User: The target is a DUF1059 domain-containing protein from Bradyrhizobium: MPSFDVRFIKTVCDDTGHEHRACQAAFKVDAVSLSSAAQLAEADFCRQKGVRDWTIFADSMELRTPPALPSAWGG

The starting antibody Fv, numbered sequentially along each chain, is: VH: QVQLVQSGAEVKKPGSSVKVSCKASGGSLSNYGYSWVRQAPGQGLEWMGGIVPKFGTTNYAQKFQGRVTITADESTSTAYMELSSLRSEDTAVYYCARSNVVLESGVGPFAVWGQGTLVTVSS VL: AIRMTQSPSSVSASVGDRVTITCRASQGIGIALAWYQQKPGRAPKLLISTASLLKSGVPSRFSGGGSGRGFTLTISSLQLEDFATYYCQQVYDDPTTFGQGTKVEIK

A model of the two together, with the target as the first chain:
């Protein structure tokens, strides 16, 4: 089953007023597709935070497939 | 507050093209996914395509492939949808919509919507 | 493309009624379903994602349920501001598709 990298991102300001994209949570999700992984991640994040709407804690959720492992050259 | 502000209503002749703009307030375009959804008078919602600037991906519904072009301009925080070879059945309200679920491929649900742009195609 | 079928096409109801709208998918979509409310002349508003996760600012009288192919949106006690058309959307596979809509009208 494919594994997907999931990150929940919020833009925050530091003590000097500069904006940074802060990762609020990151984990891998085993799912059949990106859309399934997004569903599972959204549900899991909401459950962990005890909320129904994750946008209380993050501005966006980003998902991508991890880079494929290098194939063996010459076998 | 985040807003998506679209260009104004247009009246077009069959066979021409239309380009609708969608200016996003707040944050970089590359932080989100953007889609275009249309609604013919008295009808439901139909997804046309979308763009995910962060991943450099553009997706189109097969029905519109070859007629629709979706682009984004990061410097102006504006997304565009151009529909060519217009027909009377293209008369609809065209919405831009933003998703906070940013996928390398595919489309998440739409949390923010523009006000809509009426495009009327008539001879 | 995955076809989404809503029922009923319309419902007449009074303030205070419980209203249930059904959305069925032509194949299994897990919980990859969103619900929208649309009032005349207005853009849709996202109510629910992931079949059951109520968005911030949406009244608690709205709830969603289901998985696989069958989903419901329930309004436990209808208010005047709830008269609108409701759409489901699958976000499981490309292209994303919407149900045809359910119009909730005042009786």
């Amino acid at each position: 089953m494919p594994s997907f990298d999931v990150r929940f991102i919020k833009t925050v300001c530091d003590d000097t007023g500069h904006e940074h994209r802060a990762c609020q949570a990151a984990f891998k999700v085993d799912a059949v597709s990106l859309s399934s992984a997004a569903q599972l991640a959204e549900a899991d994040f909401c459950r962990q935070k005890g909320v129904r709407d994750w946008t209380i804690f993050a501005d966006s959720m980003e998902l991508r497939t991890p880079p494929a492992l290098p194939s063996a050259w010459g076998g | 507050q985040v807003q998506l502000v679209q260009s104004g209503a247009e009246v077009k002749k069959p066979g021409s093209s239309v380009k609708v703009s969608c200016k996003a307030s707040g944050g970089s375009l590359s932080n989100y996914g953007y889609s275009w959804v249309r609604q013919a008078p008295g009808q439901g919602l139909e997804w046309m395509g979308g763009i995910v600037p962060k991943f450099g991906t553009t997706n189109y519904a097969q029905k519109f492939q070859g007629r629709v072009t979706i682009t984004a301009d990061e410097s102006t925080s504006t997304a565009y949808m151009e529909l060519s070879s217009l027909r009377s059945e293209d008369t609809a309200v065209y919405y831009c919509a933003r998703s906070n679920v940013v996928l390398e491929s595919g489309v998440g649900p739409f949390a923010v919507w523009g006000q809509g742009t009426l495009v009327t195609v008539s001879s | 493309a995955i076809r989404m079928t809503q029922s009923p096409s319309s419902v007449s109801a009074s303030v205070g009624d419980r209203v249930t709208i059904t959305c069925r998918a032509s194949q299994g979509i897990g919980i990859a379903l969103a619900w929208y409310q649309q009032k005349p002349g207005r853009a849709p508003k996202l109510l629910i994602s992931t079949a059951s996760l109520l968005k911030s600012g949406v009244p608690s009288r709205f709830s969603g349920g289901g998985s696989g192919r069958g989903f419901t949106l329930t309004i436990s006690s209808l208010q005047l501001e709830d008269f609108a058309t409701y759409y489901c959307q699958q976000v499981y596979d490309d292209p994303t598709t919407f149900g045809q809509g359910t119009k909730v009208e005042i009786k």

Where do they meet?

Reply: In the model, VH CDR-H3 pairs backbone to backbone with a target strand at Met61 and Leu63, while VL lies against the target helix bearing Gln39 and Glu42 and the loop at Asp53. All structures and binding effects here are predictions from assessing computer-generated interfaces, not measurements.

User: VL Gly30, in CDR-L1, grazes target Gln39. Is complex formation favoured or disfavoured by G30D?

Reply: Neither; predicted formation is essentially unaffected. Asp30 hydrogen-bonds to target Ser36 without evident benefit, so the start remains the working design.

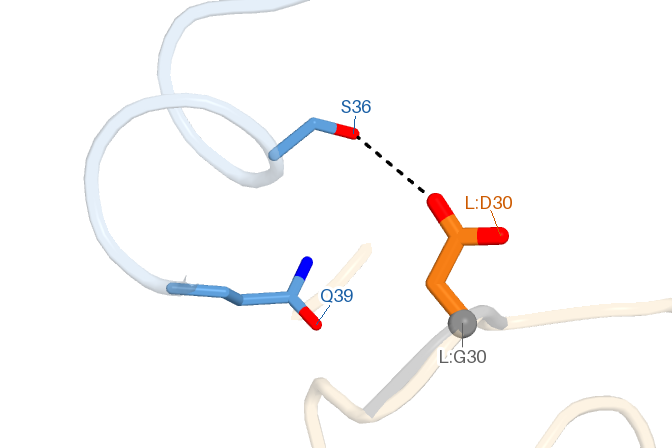
VL G30D beside target Ser36 and Gln39, with the old side chain gray, the new orange and target residues blue. In every panel, a dashed line is a polar contact in that particular model; the text follows the consensus of the predictions, so the two can differ.

User: VH Asn31 hydrogen-bonds to target Arg21, while VL Ala32 and Ser56 contact target Gln39 and Asp53, respectively. What is the net effect of VH N31S with VL A32S and S56M?

Reply: A predicted net gain in binding, making this the working design. Both new serines lose their predecessors' hydrogen bonds, but VL Met56 keeps its backbone bond to target Asp53 and also reaches Ile56. That hydrophobic contact may help, though no mutation is isolated.

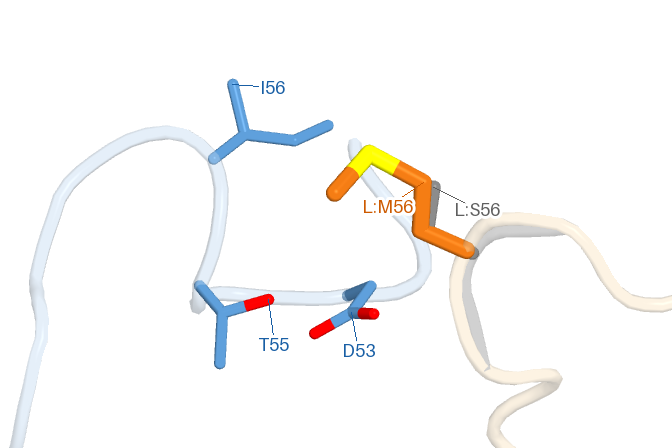
VL S56M beside target Asp53, Thr55 and Ile56.

User: VH Lys54 forms a salt bridge with target Glu62; VL Thr50 and Ser52 hydrogen-bond to target Glu42 and Arg52, respectively. Is VH K54N with VL T50Y and S52E a downgrade?

Reply: Yes, a large predicted downgrade, with no reliable pose. Losing the salt bridge or crowding the helix with tyrosine could be responsible.

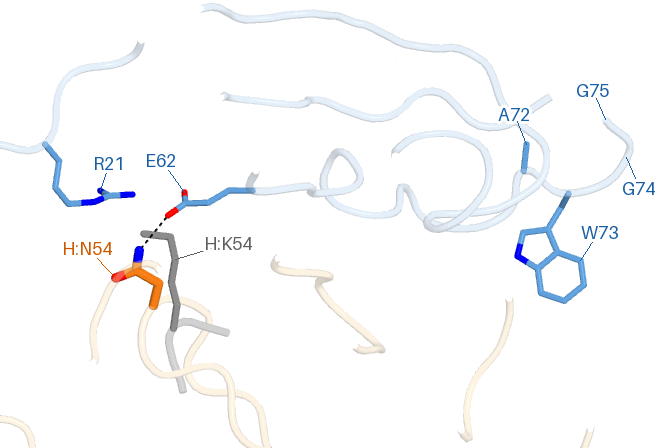
VH K54N with target Arg21, Glu62 and Trp73.

User: VH Tyr32, in CDR-H1, rests against target Ser60. Does Y32N favour or disfavour complex formation?

Reply: It strongly disfavours it in the prediction, and the complex cannot be placed confidently. Asparagine is probably too small and polar to replace the ring against the strand.

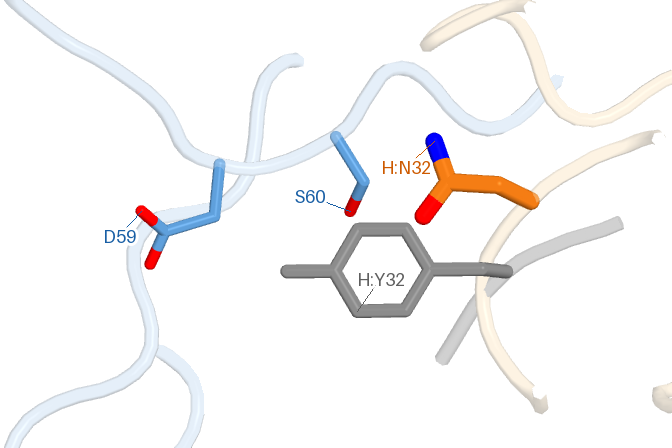
VH Y32N beside target Asp59 and Ser60.

User: VL framework Ser49 hydrogen-bonds to target Glu42; VL Leu54 and Tyr92 brush the target around Arg52 and Ser35, respectively. What is the net effect of S49Y, L54P and Y92G?

Reply: A large net loss in predicted binding, leaving no trustworthy geometry. Tyrosine may not fit the serine's space, and proline or glycine could disturb the loops.

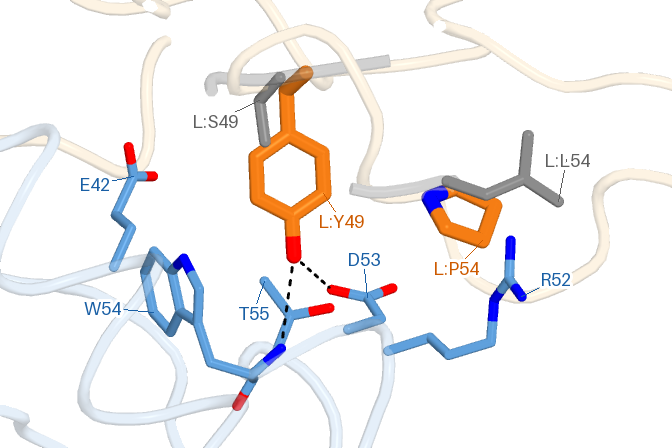
VL S49Y and L54P near target Glu42, Arg52 and Asp53.

User: VH Asn100 touches target Trp54 and Ser60 and hydrogen-bonds to the Asp59 and Met61 backbone. VL Ser49 and Leu53 both meet target Glu42. Should VH N100T with VL S49K and L53R count as a downgrade?

Reply: Yes, a severe one is predicted, without a dependable pose. Positive charges near a glutamate look attractive, but these long side chains may not fit, and threonine may disrupt the strand contacts.

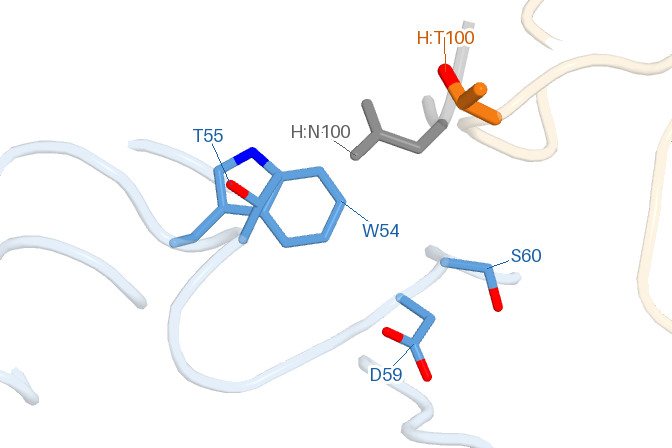
VH N100T beside target Trp54, Asp59 and Ser60.

User: VH Gly106 and Val107 lack steady contacts, and VL Ser32 lies against target Gln39. Is complex formation favoured by VH G106A and V107Y with VL S32E?

Reply: It is predicted to be heavily disfavoured, and the arrangement is uncertain. Added bulk could distort CDR-H3 or crowd the target helix.

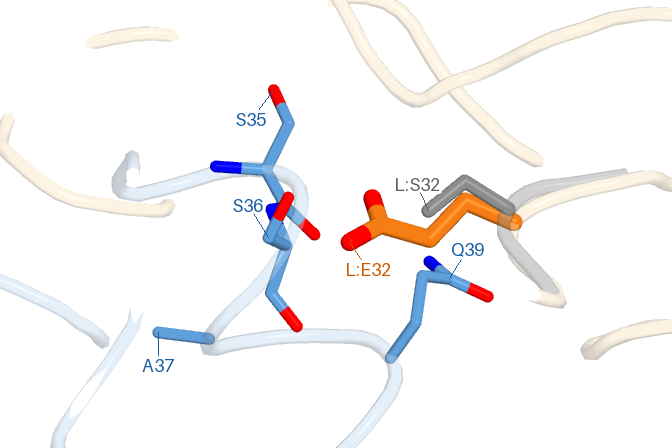
VL S32E laid onto the working design's pose, near target Ser35, Ser36 and Gln39.

User: VH Ala111, in CDR-H3, has no consistent target contact. What is the net effect of A111Y?

Reply: A net gain in computed binding, and the mutation is carried forward. Tyr111 hydrogen-bonds to target Trp54 and presses against it and Thr55, apparently filling unused space. VH Leu103 also gains contact with target Ser35, and VL Lys55 with target Asp53.

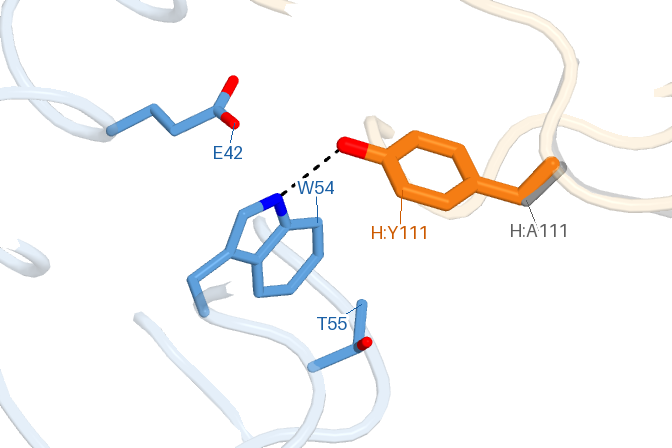
VH A111Y beside target Glu42, Trp54 and Thr55.

User: VL Thr50, in CDR-L2, hydrogen-bonds to target Gln39 and Glu42. Is the T50K candidate a downgrade?

Reply: Yes, a steep predicted downgrade, with no credible pose. Despite its complementary charge, lysine probably cannot reproduce threonine's close fit. The earlier candidate with tyrosine here is consistent with limited room.

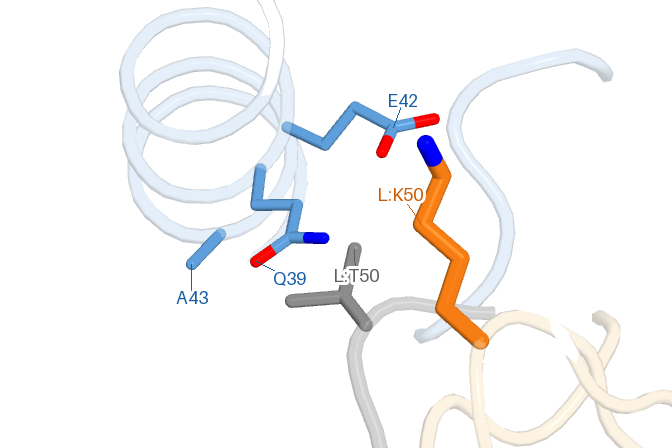
VL T50K beside target Gln39, Glu42 and Ala43.

User: VH Gly108 makes no steady contact. Is complex formation favoured or disfavoured by G108V?

Reply: Strongly favoured in the prediction, so it joins the working design. Val108 has no steady contact either, but the VH Val107 backbone now hydrogen-bonds to target Ser35, and VL Ser32 settles against target Gln39. Replacing flexible glycine may hold CDR-H3 in a useful shape, although VH Lys54 also comes near the like-charged target Arg7.

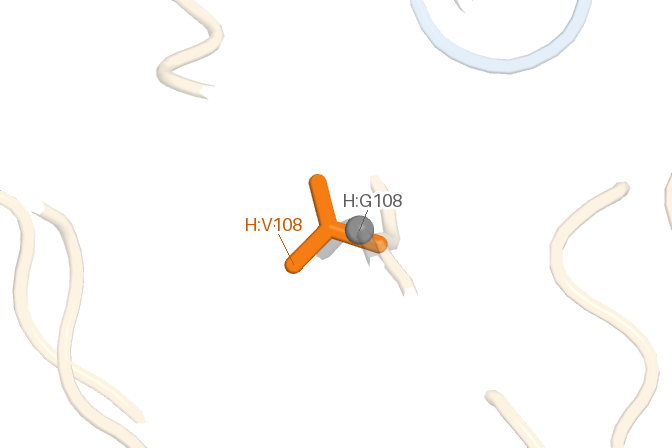
VH G108V, with no target residue close enough to draw.

User: VL Tyr92, in CDR-L3, now leans on target Val32. What is the net effect of Y92L?

Reply: No appreciable effect is predicted, so tyrosine stays. Leu92 meets target Ser36 instead, and a hydrogen bond to target Gln39 passes from VL Thr50 to VL Ser32, plausibly an even trade.

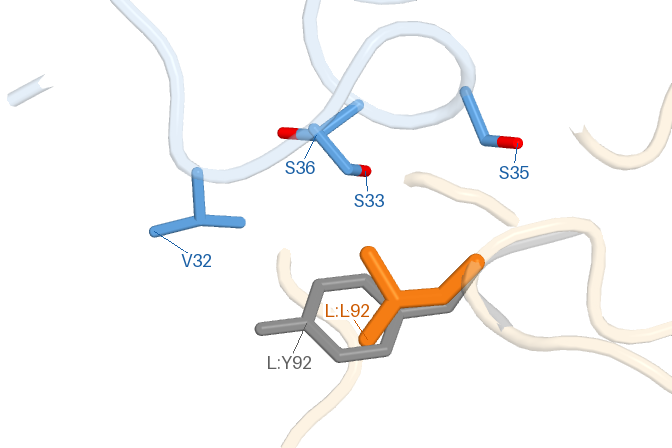
VL Y92L beside target Val32, Ser33, Ser35 and Ser36.

User: VH Ser31 skims target Ser60, and VH Pro53 has no stable contact. Is combining VH S31N and P53T with VL Y92L a downgrade?

Reply: No, essentially a lateral move in the prediction, and it is not kept. VH Asn31 hydrogen-bonds to target Glu19, VL Leu92 repeats its trade, and VH Lys54 no longer sits close to target Arg7 and Arg64. The contacts do not explain why this brings no gain.

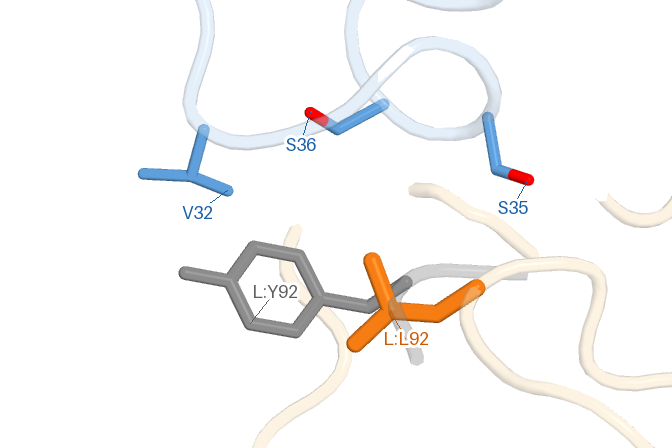
VL Y92L in this combination, near target Val32, Ser35 and Ser36.

User: VH Tyr32, VH Phe55 and VL Tyr92 rest on target Ser60, Arg64 and Val32, respectively. Do VH Y32F and F55I with VL Y92H favour complex formation?

Reply: They are predicted to disfavour it sharply. VH Phe32 keeps its contact, but VH Ile55 loses target Arg64, VH Lys54 stops packing against target Glu62, and VL His92 makes only glancing contacts. A loosened CDR-H2 is a plausible cause, though the mutations are not separated.

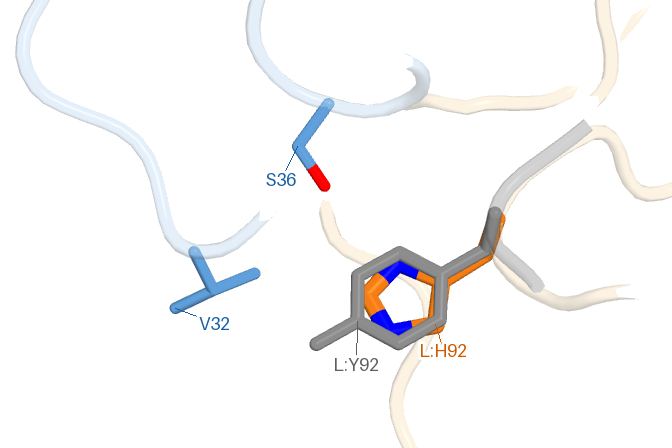
VL Y92H beside target Val32 and Ser36.

User: VH Gly106 now just reaches target Ser35. What is the net effect of G106Y?

Reply: A large loss in expected binding, with no well-defined pose. The loop may need glycine's small size or backbone freedom, which also fits the earlier candidate containing alanine here.

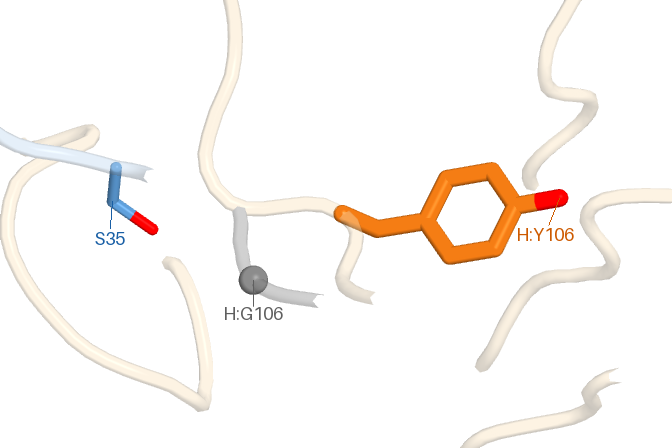
VH G106Y laid onto the working design's pose, near target Ser35.

User: VH Leu103 sits against target Ser35 and Leu63. Is L103K a downgrade?

Reply: Yes, a major predicted downgrade. Lys103 touches target Leu34 and Leu63 and hydrogen-bonds to Ser35. Neighbouring VH Glu104 gains a hydrogen bond to target Thr65 but loses its backbone pairing with Leu63. Weaker strand pairing and a charge among leucines probably outweigh the new bonds.

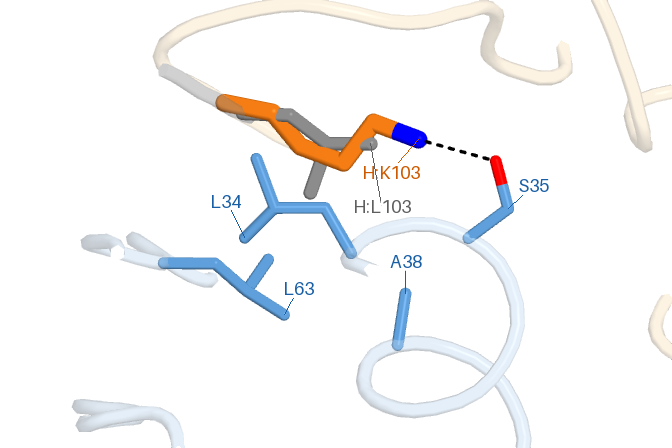
VH L103K beside target Leu34, Ser35, Ala38 and Leu63.

User: Which design comes out best overall?

Reply: The one carrying VH N31S, G108V and A111Y with VL A32S and S56M. It has a confidently modelled interface and is predicted to bind far better than the start: VH: QVQLVQSGAEVKKPGSSVKVSCKASGGSLSSYGYSWVRQAPGQGLEWMGGIVPKFGTTNYAQKFQGRVTITADESTSTAYMELSSLRSEDTAVYYCARSNVVLESGVVPFYVWGQGTLVTVSS VL: AIRMTQSPSSVSASVGDRVTITCRASQGIGISLAWYQQKPGRAPKLLISTASLLKMGVPSRFSGGGSGRGFTLTISSLQLEDFATYYCQQVYDDPTTFGQGTKVEIK

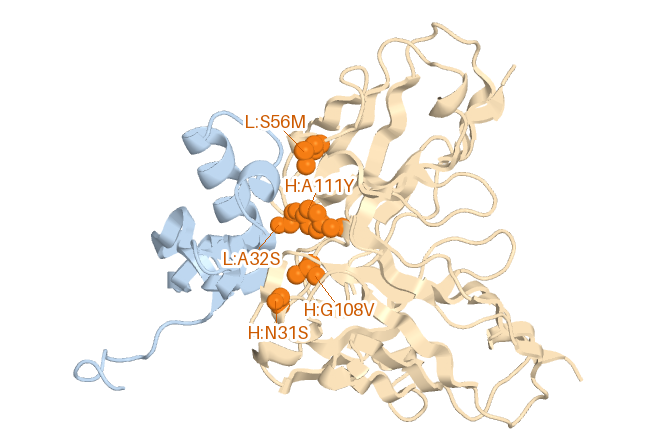
The final complex, with the target pale blue, the binder pale orange and side chains that differ from the start as orange spheres.

User: What does this target want from a binder?

Reply: The predictions favour VH Asn100 to Glu104 paired along the target strand, with hydrophobic VH Leu103 against target Leu63. Aromatic rings at VH 32, 55 and 111 flank that pairing, and VH Lys54 bridges to target Glu62. CDR-H3 does best with glycine at 106 and valine at 108, probably for shape.

In VL, they favour small polar residues at 32, 49 and 50 facing target Gln39 and Glu42. The best design also has VL Lys55 bridging target Glu42 and Asp53, and VL Met56 reaching target Ile56. VL 30 tolerates aspartate, and VL 92 leucine.

They argue against lysine at VL 50 or VH 103, asparagine at VH 32 and bulk at VH 106. An extra hydrogen bond or a complementary charge does not by itself ensure a predicted gain.